Side-chain replacements in a minibinder against an ArsR family transcriptional regulator

The target was a transcriptional regulator of the ArsR family.

Target sequence: MLETFQKELELYESNAELLKVLAHPVRLCIVKGLIERGPSNVSTMYTGLNMPQSTISQHLAKLKSAKIVSSERKGLEIYYKVENETIIQLVRVLLG

Starting binder sequence: GFISVDDVKEMVKRKEEAAENEDTKEIYRIARKVFEKIRSSGLDGVPAKEIKAFLSFIFLKYFEAKFEGNLNDDDIIEEGFEALKEVTEEAKNQ

The predicted pose of the binder on its target:
């Protein structure tokens, strides 16, 4: 009973954190774009969003820290992608 | 083409001096230190096409470390140095 309650609490806390991080229009836009277009580097996102590099970098860092996106380095380019199926389904329900 | 390390270091120094907030100022300071390390390693130029990607790399590593609570400028400087040196040497060998 206590072990089951603690496991359920951890699930609620982790999913609440995912929702908190997604509760931002720029971060939602980034995630939707990654789901639709596949892995993308910062240069592509910067151009598409027309926002300062520091702003885009902070949003990506938050998304990565929350494990909503993952990244891979190729030379100096960092590519981001969304592999979390829960996030993919949630974003598609919300934004089509 | 290649751009002079001294020229890009001066450009980054000007951006560091003009930066509006402390994070951006620190990021450009880190970038300048990487170019100092590149110059000290005996490299006079870096691929011009890699400069934008390099700055993006430093911005991303800085904020990742900051949000994880383990920001250490020396670690980012070393990682940036190794990455920039790698792509510079690859460009020279092609």
């Amino acid at each position: 009973m206590l072990e089951t309650f603690q496991k359920e609490l951890e699930l609620y806390e982790s999913n609440a954190e995912l929702l908190k991080v997604l509760a931002h229009p720029v971060r939602l836009c980034i995630v939707k774009g990654l789901i639709e277009r596949g892995p993308s580097n910062v240069s592509t996102m910067y151009t598409g969003l027309n926002m300062p590099q520091s702003t885009i970098s902070q949003h990506l860092a938050k998304l990565k820290s929350a494990k909503i996106v993952s990244s891979e380095r190729k030379g100096l380019e960092i590519y981001y992608k969304v592999e979390n199926e829960t996030i993919i389904q949630l974003v598609r329900v919300l934004l089509g | 083409g290649f751009i002079s390390v001294d020229d890009v270091k001066e450009m980054v120094k000007r951006k560091e001096e003009a930066a509006e907030n402390e994070d951006t100022k620190e990021i450009y300071r880190i970038a300048r230190k990487v170019f100092e390390k590149i110059r000290s390693s005996g490299l006079d130029g870096v691929p011009a096409k890699e400069i934008k990607a390099f700055l993006s790399f430093i911005f991303l590593k800085y904020f990742e470390a900051k949000f994880e609570g383990n920001l250490n400028d020396d670690d980012i400087i070393e990682e940036g140095f190794e990455a920039l040196k790698e792509v510079t040497e690859e460009a020279k060998n092609q």

All structures and effects on binding described here were computed, not measured.

1. So here's the deal with the E64I candidate: it was predicted to bind far worse than the starting design, which remained the reference. Binder E64, on helix 3, had rested against target A61 and K64 and formed a salt bridge with that lysine. Isoleucine has no charge to pair with it, a likely reason for the drop, although the candidate could not be placed reliably enough to inspect its contacts.

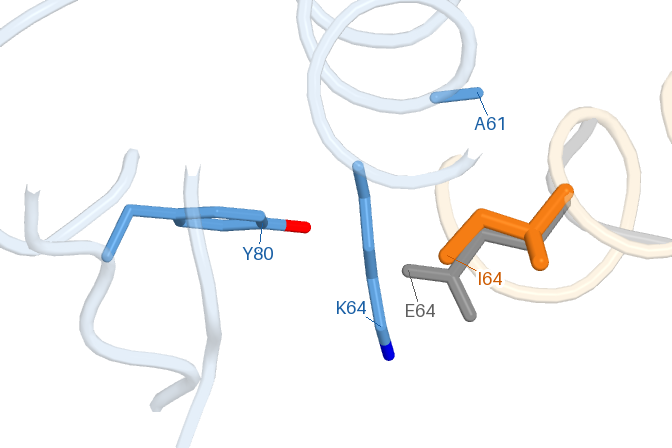
E64I laid onto the earlier design's pose near target A61, K64 and Y80, with the old side chain gray, the new one orange and target residues blue. Each close-up shows one of several predicted models, with close polar atoms joined by dashes; the description keeps to bonds found in a majority of the models.

2. With F57E on the binder, predicted affinity fell sharply relative to the reference. The phenylalanine, on helix 3, had lain against target R73, L76 and I78, while the glutamate candidate had no dependable binding arrangement. Even with an arginine nearby, a carboxylate was probably a poor substitute for a ring covering leucine and isoleucine.

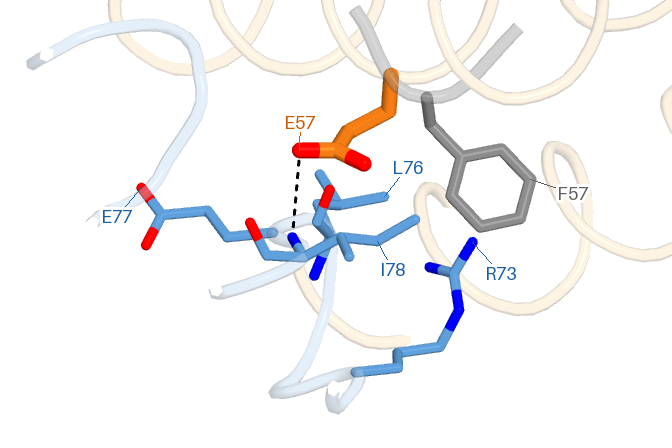
F57E beside target R73, L76, E77 and I78.

3. The binder bearing L60V was predicted to stick to the target better than the reference, and took its place. On helix 3, the leucine had reached target V42, S57, L60, I78 and Y80, whereas valine met only V42 and I78. A smaller footprint does not itself explain a gain, but the shorter hydrophobic side chain may have let the helix settle more comfortably.

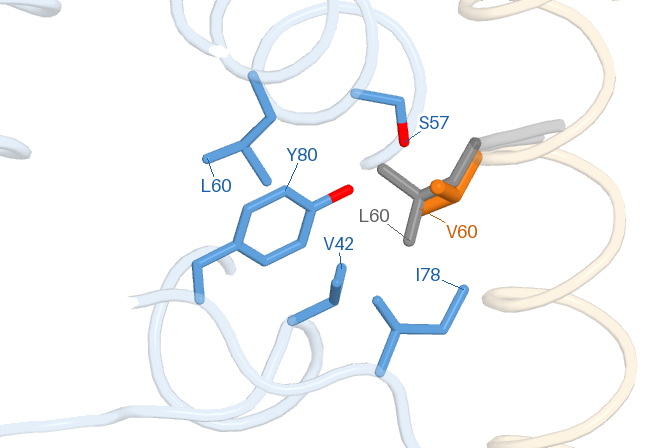
Binder L60V among target V42, S57, L60, I78 and Y80.

4. Status of V60T: computed affinity diminished versus the reference, so valine stayed. Threonine still touched target I78 but no longer V42, and binder F67 lost contact with target S65. Since threonine is nearly valine's shape, with a hydroxyl in place of a methyl, the result suggested that this spot needed nonpolar character as well as a compact size.

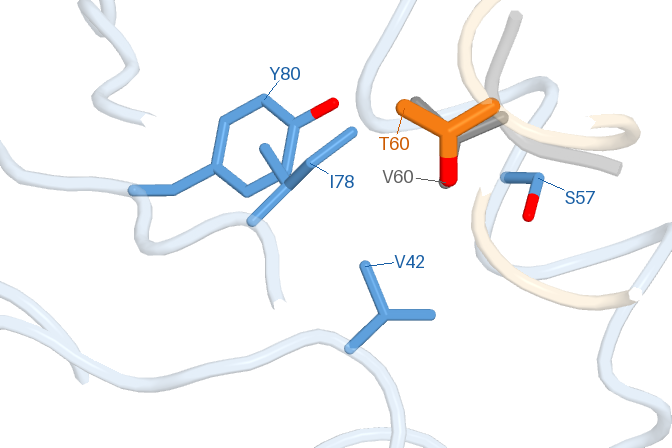
V60T with target V42, S57, I78 and Y80.

5. The story with T24D was better predicted binding, and the replacement was carried forward alongside L60V. Binder T24, on helix 2, had no consistent contact with the target, and aspartate only grazed target S54. So little contact left the gain unexplained.

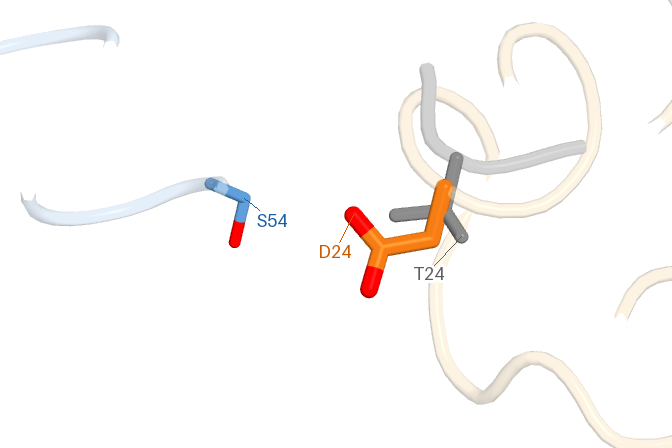
T24D near target S54.

6. Candidate F59E had lower modelled affinity than the reference and was dropped. The helix 3 phenylalanine had leaned on target Q53 and S54. Glutamate hydrogen-bonded to target Q53 and S57 and touched S54 and S57. Elsewhere, binder A83 and E86 picked up target R73, but binder V60 lost target V42, binder F63 lost target S54 and S57, and binder K61 came near the similarly charged target K64. The new polar bonds apparently could not make up for the missing ring and the disturbed packing around it.

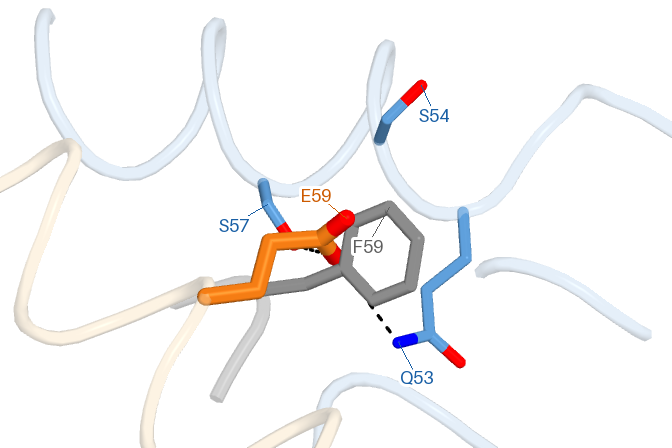
F59E alongside target Q53, S54 and S57.

7. The binder carrying S56D was expected to hold the target more tightly than the reference, and this replacement was kept too. The helix 3 serine had hydrogen-bonded to target S43 and Q53. Aspartate kept a bond to Q53 and traded S43 for target Y46, both bonding to the tyrosine and resting against it. A carboxylate is a good acceptor for a tyrosine hydroxyl, which plausibly helped. Binder E86 also gained a salt bridge to target R73, while binder E64 lost a hydrogen bond to target Y80.

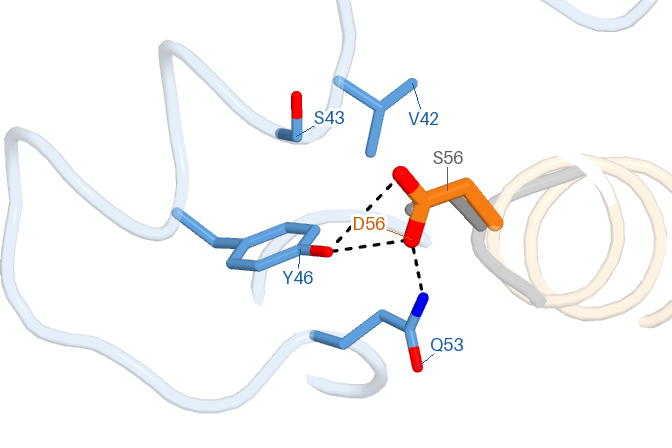
S56D with target V42, S43, Y46 and Q53.

8. Status of F67R: predicted affinity roughly retained, with no change of reference. The helix 3 phenylalanine had contacted target A61, K62 and S65. Arginine kept A61 and K62, though it put a positive charge near that lysine, and binder E64 regained its hydrogen bond to target Y80. Arginine's hydrocarbon stem may have supplied enough packing, implying that the ring was dispensable here.

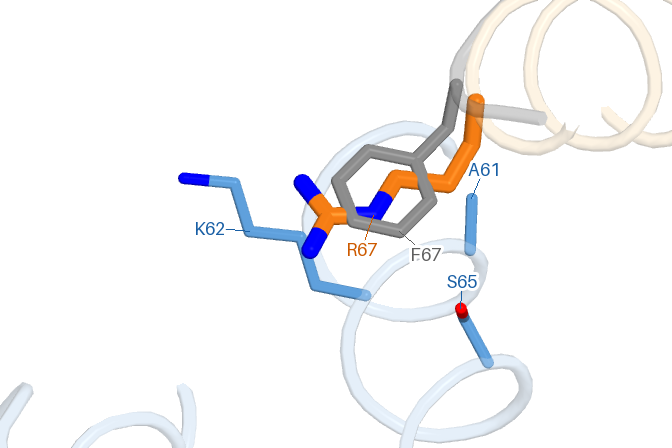
F67R next to target A61, K62 and S65.

9. Here's how F57Y came out: it was predicted to bind about as well as the reference, and was not adopted. Tyrosine covered target R73, L76 and I78 just as phenylalanine had. The shared aromatic ring seemed to do the work, with the hydroxyl adding no evident benefit or cost.

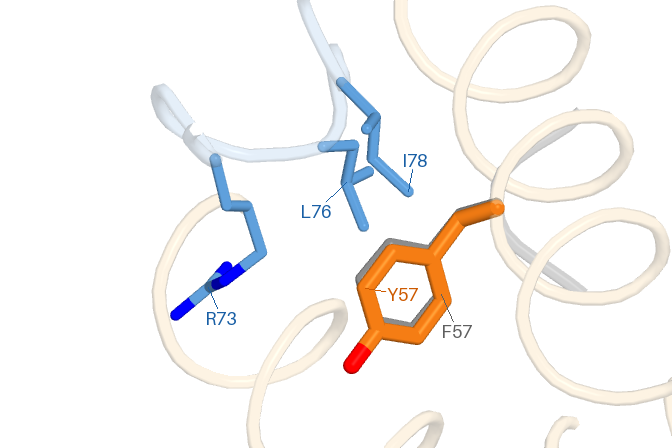
F57Y against target R73, L76 and I78.

10. With K61L on the binder, computed affinity about matched the reference, which kept its lysine. That helix 3 residue had only brushed target I78, and leucine made no lasting contact with the target. Extra hydrophobicity presumably offered little where it did not reach a partner.

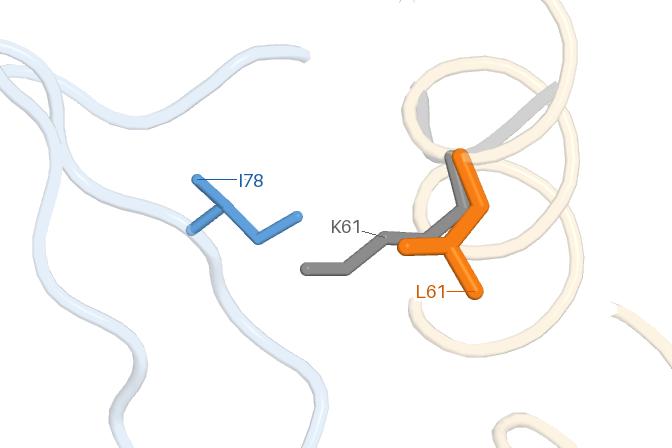
K61L near target I78.

11. The binder bearing D73K was modelled to stick about as well as the reference, so aspartate remained. Neither side chain at this helix 4 position engaged the target consistently, which probably explained why even a charge reversal made little difference.

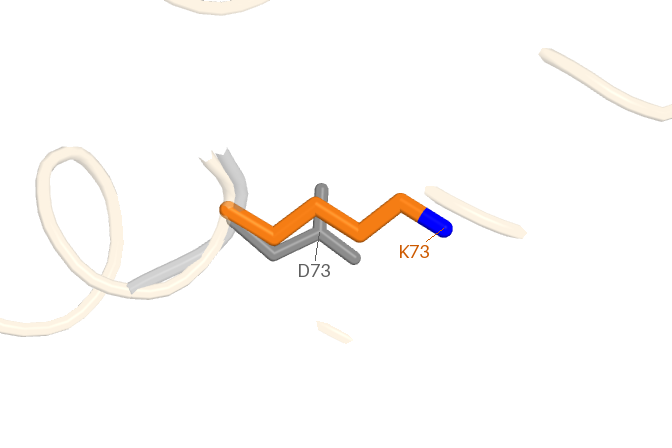
D73K on the binder, with no target residue close enough to be drawn.

12. Status of F59Q: predicted affinity greatly diminished versus the reference. Glutamine touched target S54 and hydrogen-bonded to target S57, but gave up the ring's contact with target Q53. Binder D56 also lost its hold on target Y46, and binder A53 parted from target L76. As with glutamate, a polar side chain found a hydrogen bond yet fared worse, suggesting that the ring supported neighbouring contacts as well as its own.

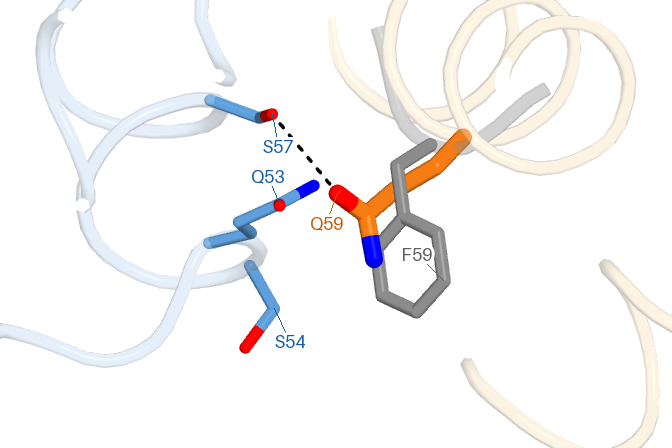
F59Q beside target Q53, S54 and S57.

13. The deal with A83M was weaker predicted binding than the reference. The helix 4 alanine had sat at the very edge of contact with target R73 and L76. Methionine pressed against R73, but binder E86 lost its salt bridge to that arginine, and binder E50 and V87 lost target L76 and G75, respectively. The longer side chain may have crowded the fit around this target loop.

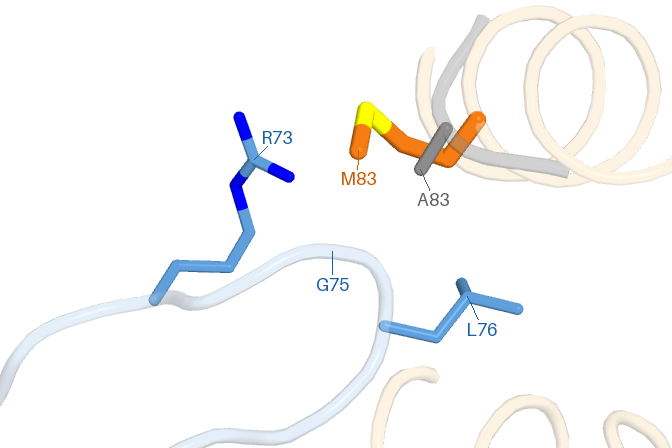
A83M with target R73, G75 and L76.

14. Candidate F57D showed decreased computed affinity relative to the reference. Aspartate formed a salt bridge with target R73 in place of the ring's packing against R73, L76 and I78. Meanwhile binder E86 lost its own bridge to R73, and binder K61 came close to that positive charge. Binder K52 and D56 gained contact with target S43 and V42, but binder F54 and V87 lost target L76 and G75. With both acids unfavorable and tyrosine tolerated, this patch appeared to prefer a broad aromatic surface.

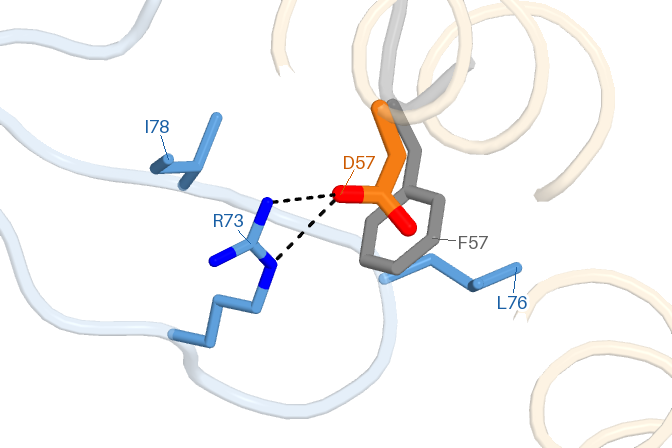
F57D facing target R73, L76 and I78.

15. The binder with V60F was predicted to stick far less well than the reference. Valine had contacted target V42 and I78, whereas phenylalanine met I78 and Y80. The salt bridge from binder E86 to target R73 disappeared, as did the contact between binder V87 and target G75. The ring was probably too bulky for the site, consistent with valine's earlier advantage over leucine.

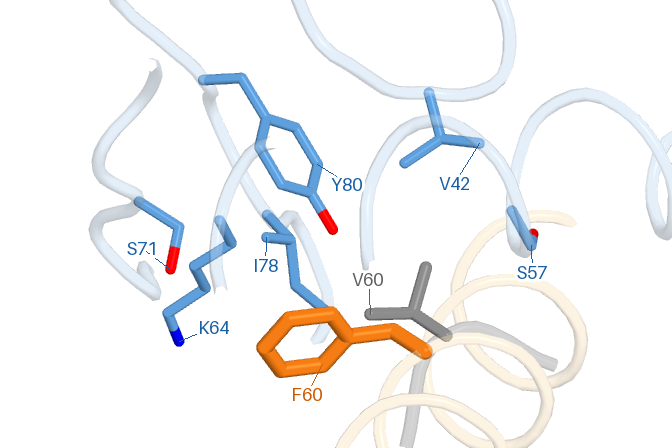
V60F among target V42, S57, K64, S71, I78 and Y80.

16. Status of F63L: modelled affinity far below the reference. On helix 3, leucine touched target S54, S57 and Q58, just as phenylalanine had. Binder A53 lost target L76, and the hydrogen bond between binder D56 and target Q53 switched to one involving the backbone. These modest shifts did not readily explain so large a drop, though a flat ring may have covered the target helix more closely than a branched chain could.

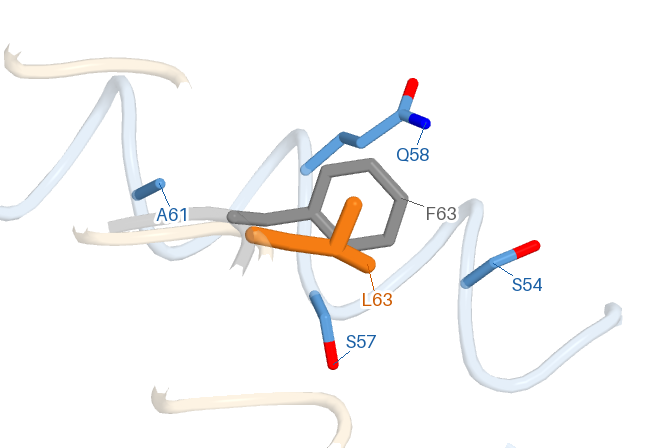
F63L against target S54, S57, Q58 and A61.

17. Here's how F67V came out: it was predicted to bind better, and it became the reference. Valine kept the contacts with target A61 and K62 and gave up target S65, which now hydrogen-bonded to binder E68. The smaller side chain may have made room for that bond while preserving useful packing, without the like-charge pairing that arginine had brought.

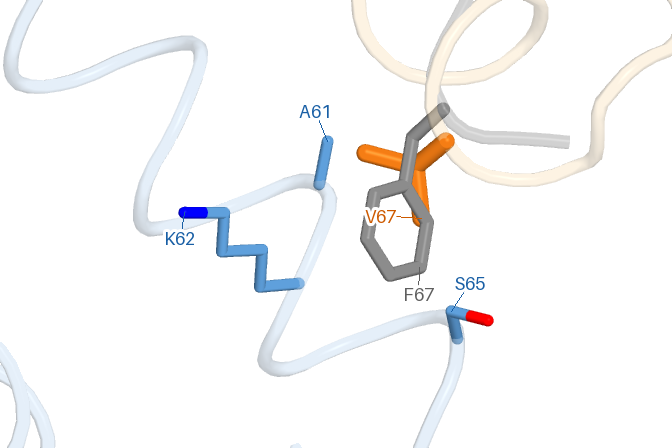
F67V next to target A61, K62 and S65.

The best design overall combined T24D, S56D, L60V and F67V. It was predicted to bind far better than the starting design, and its interface was modelled with confidence.

Final binder sequence: GFISVDDVKEMVKRKEEAAENEDDKEIYRIARKVFEKIRSSGLDGVPAKEIKAFLDFIFVKYFEAKVEGNLNDDDIIEEGFEALKEVTEEAKNQ

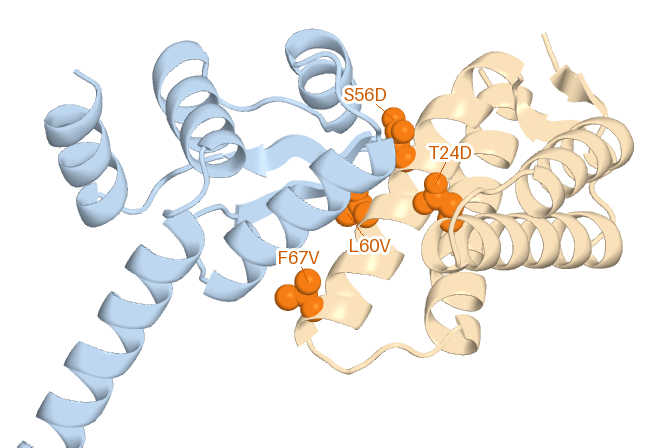
The whole final complex, with the target pale blue, the binder pale orange and the side chains that differ from the start shown as orange spheres.

For this target, the predictions favored an interface carried by binder helix 3, with large and small side chains in specific places. They favored phenylalanine or tyrosine at binder position 57, over target R73, L76 and I78, and phenylalanine at 59 and 63, along the target helix from Q53 to Q58. Compact, nonpolar valine did best of the residues tried at binder 60, facing target V42 and I78, and at binder 67, facing target A61 and K62.

Around that core, the predictions favored acidic side chains with suitable partners: binder D56 for target Y46 and Q53, and binder E64 for target K64. On helix 4, a small alanine at 83 appeared to leave room for binder E86 to pair with target R73. Aspartate at binder 24 helped for unclear reasons, while the replacements at 61 and 73 made little difference. The changes to avoid, by these predictions, were acids at binder 57, polar side chains at 59 or 60, extra bulk at 60 or 83, leucine at 63 and loss of the charge at 64.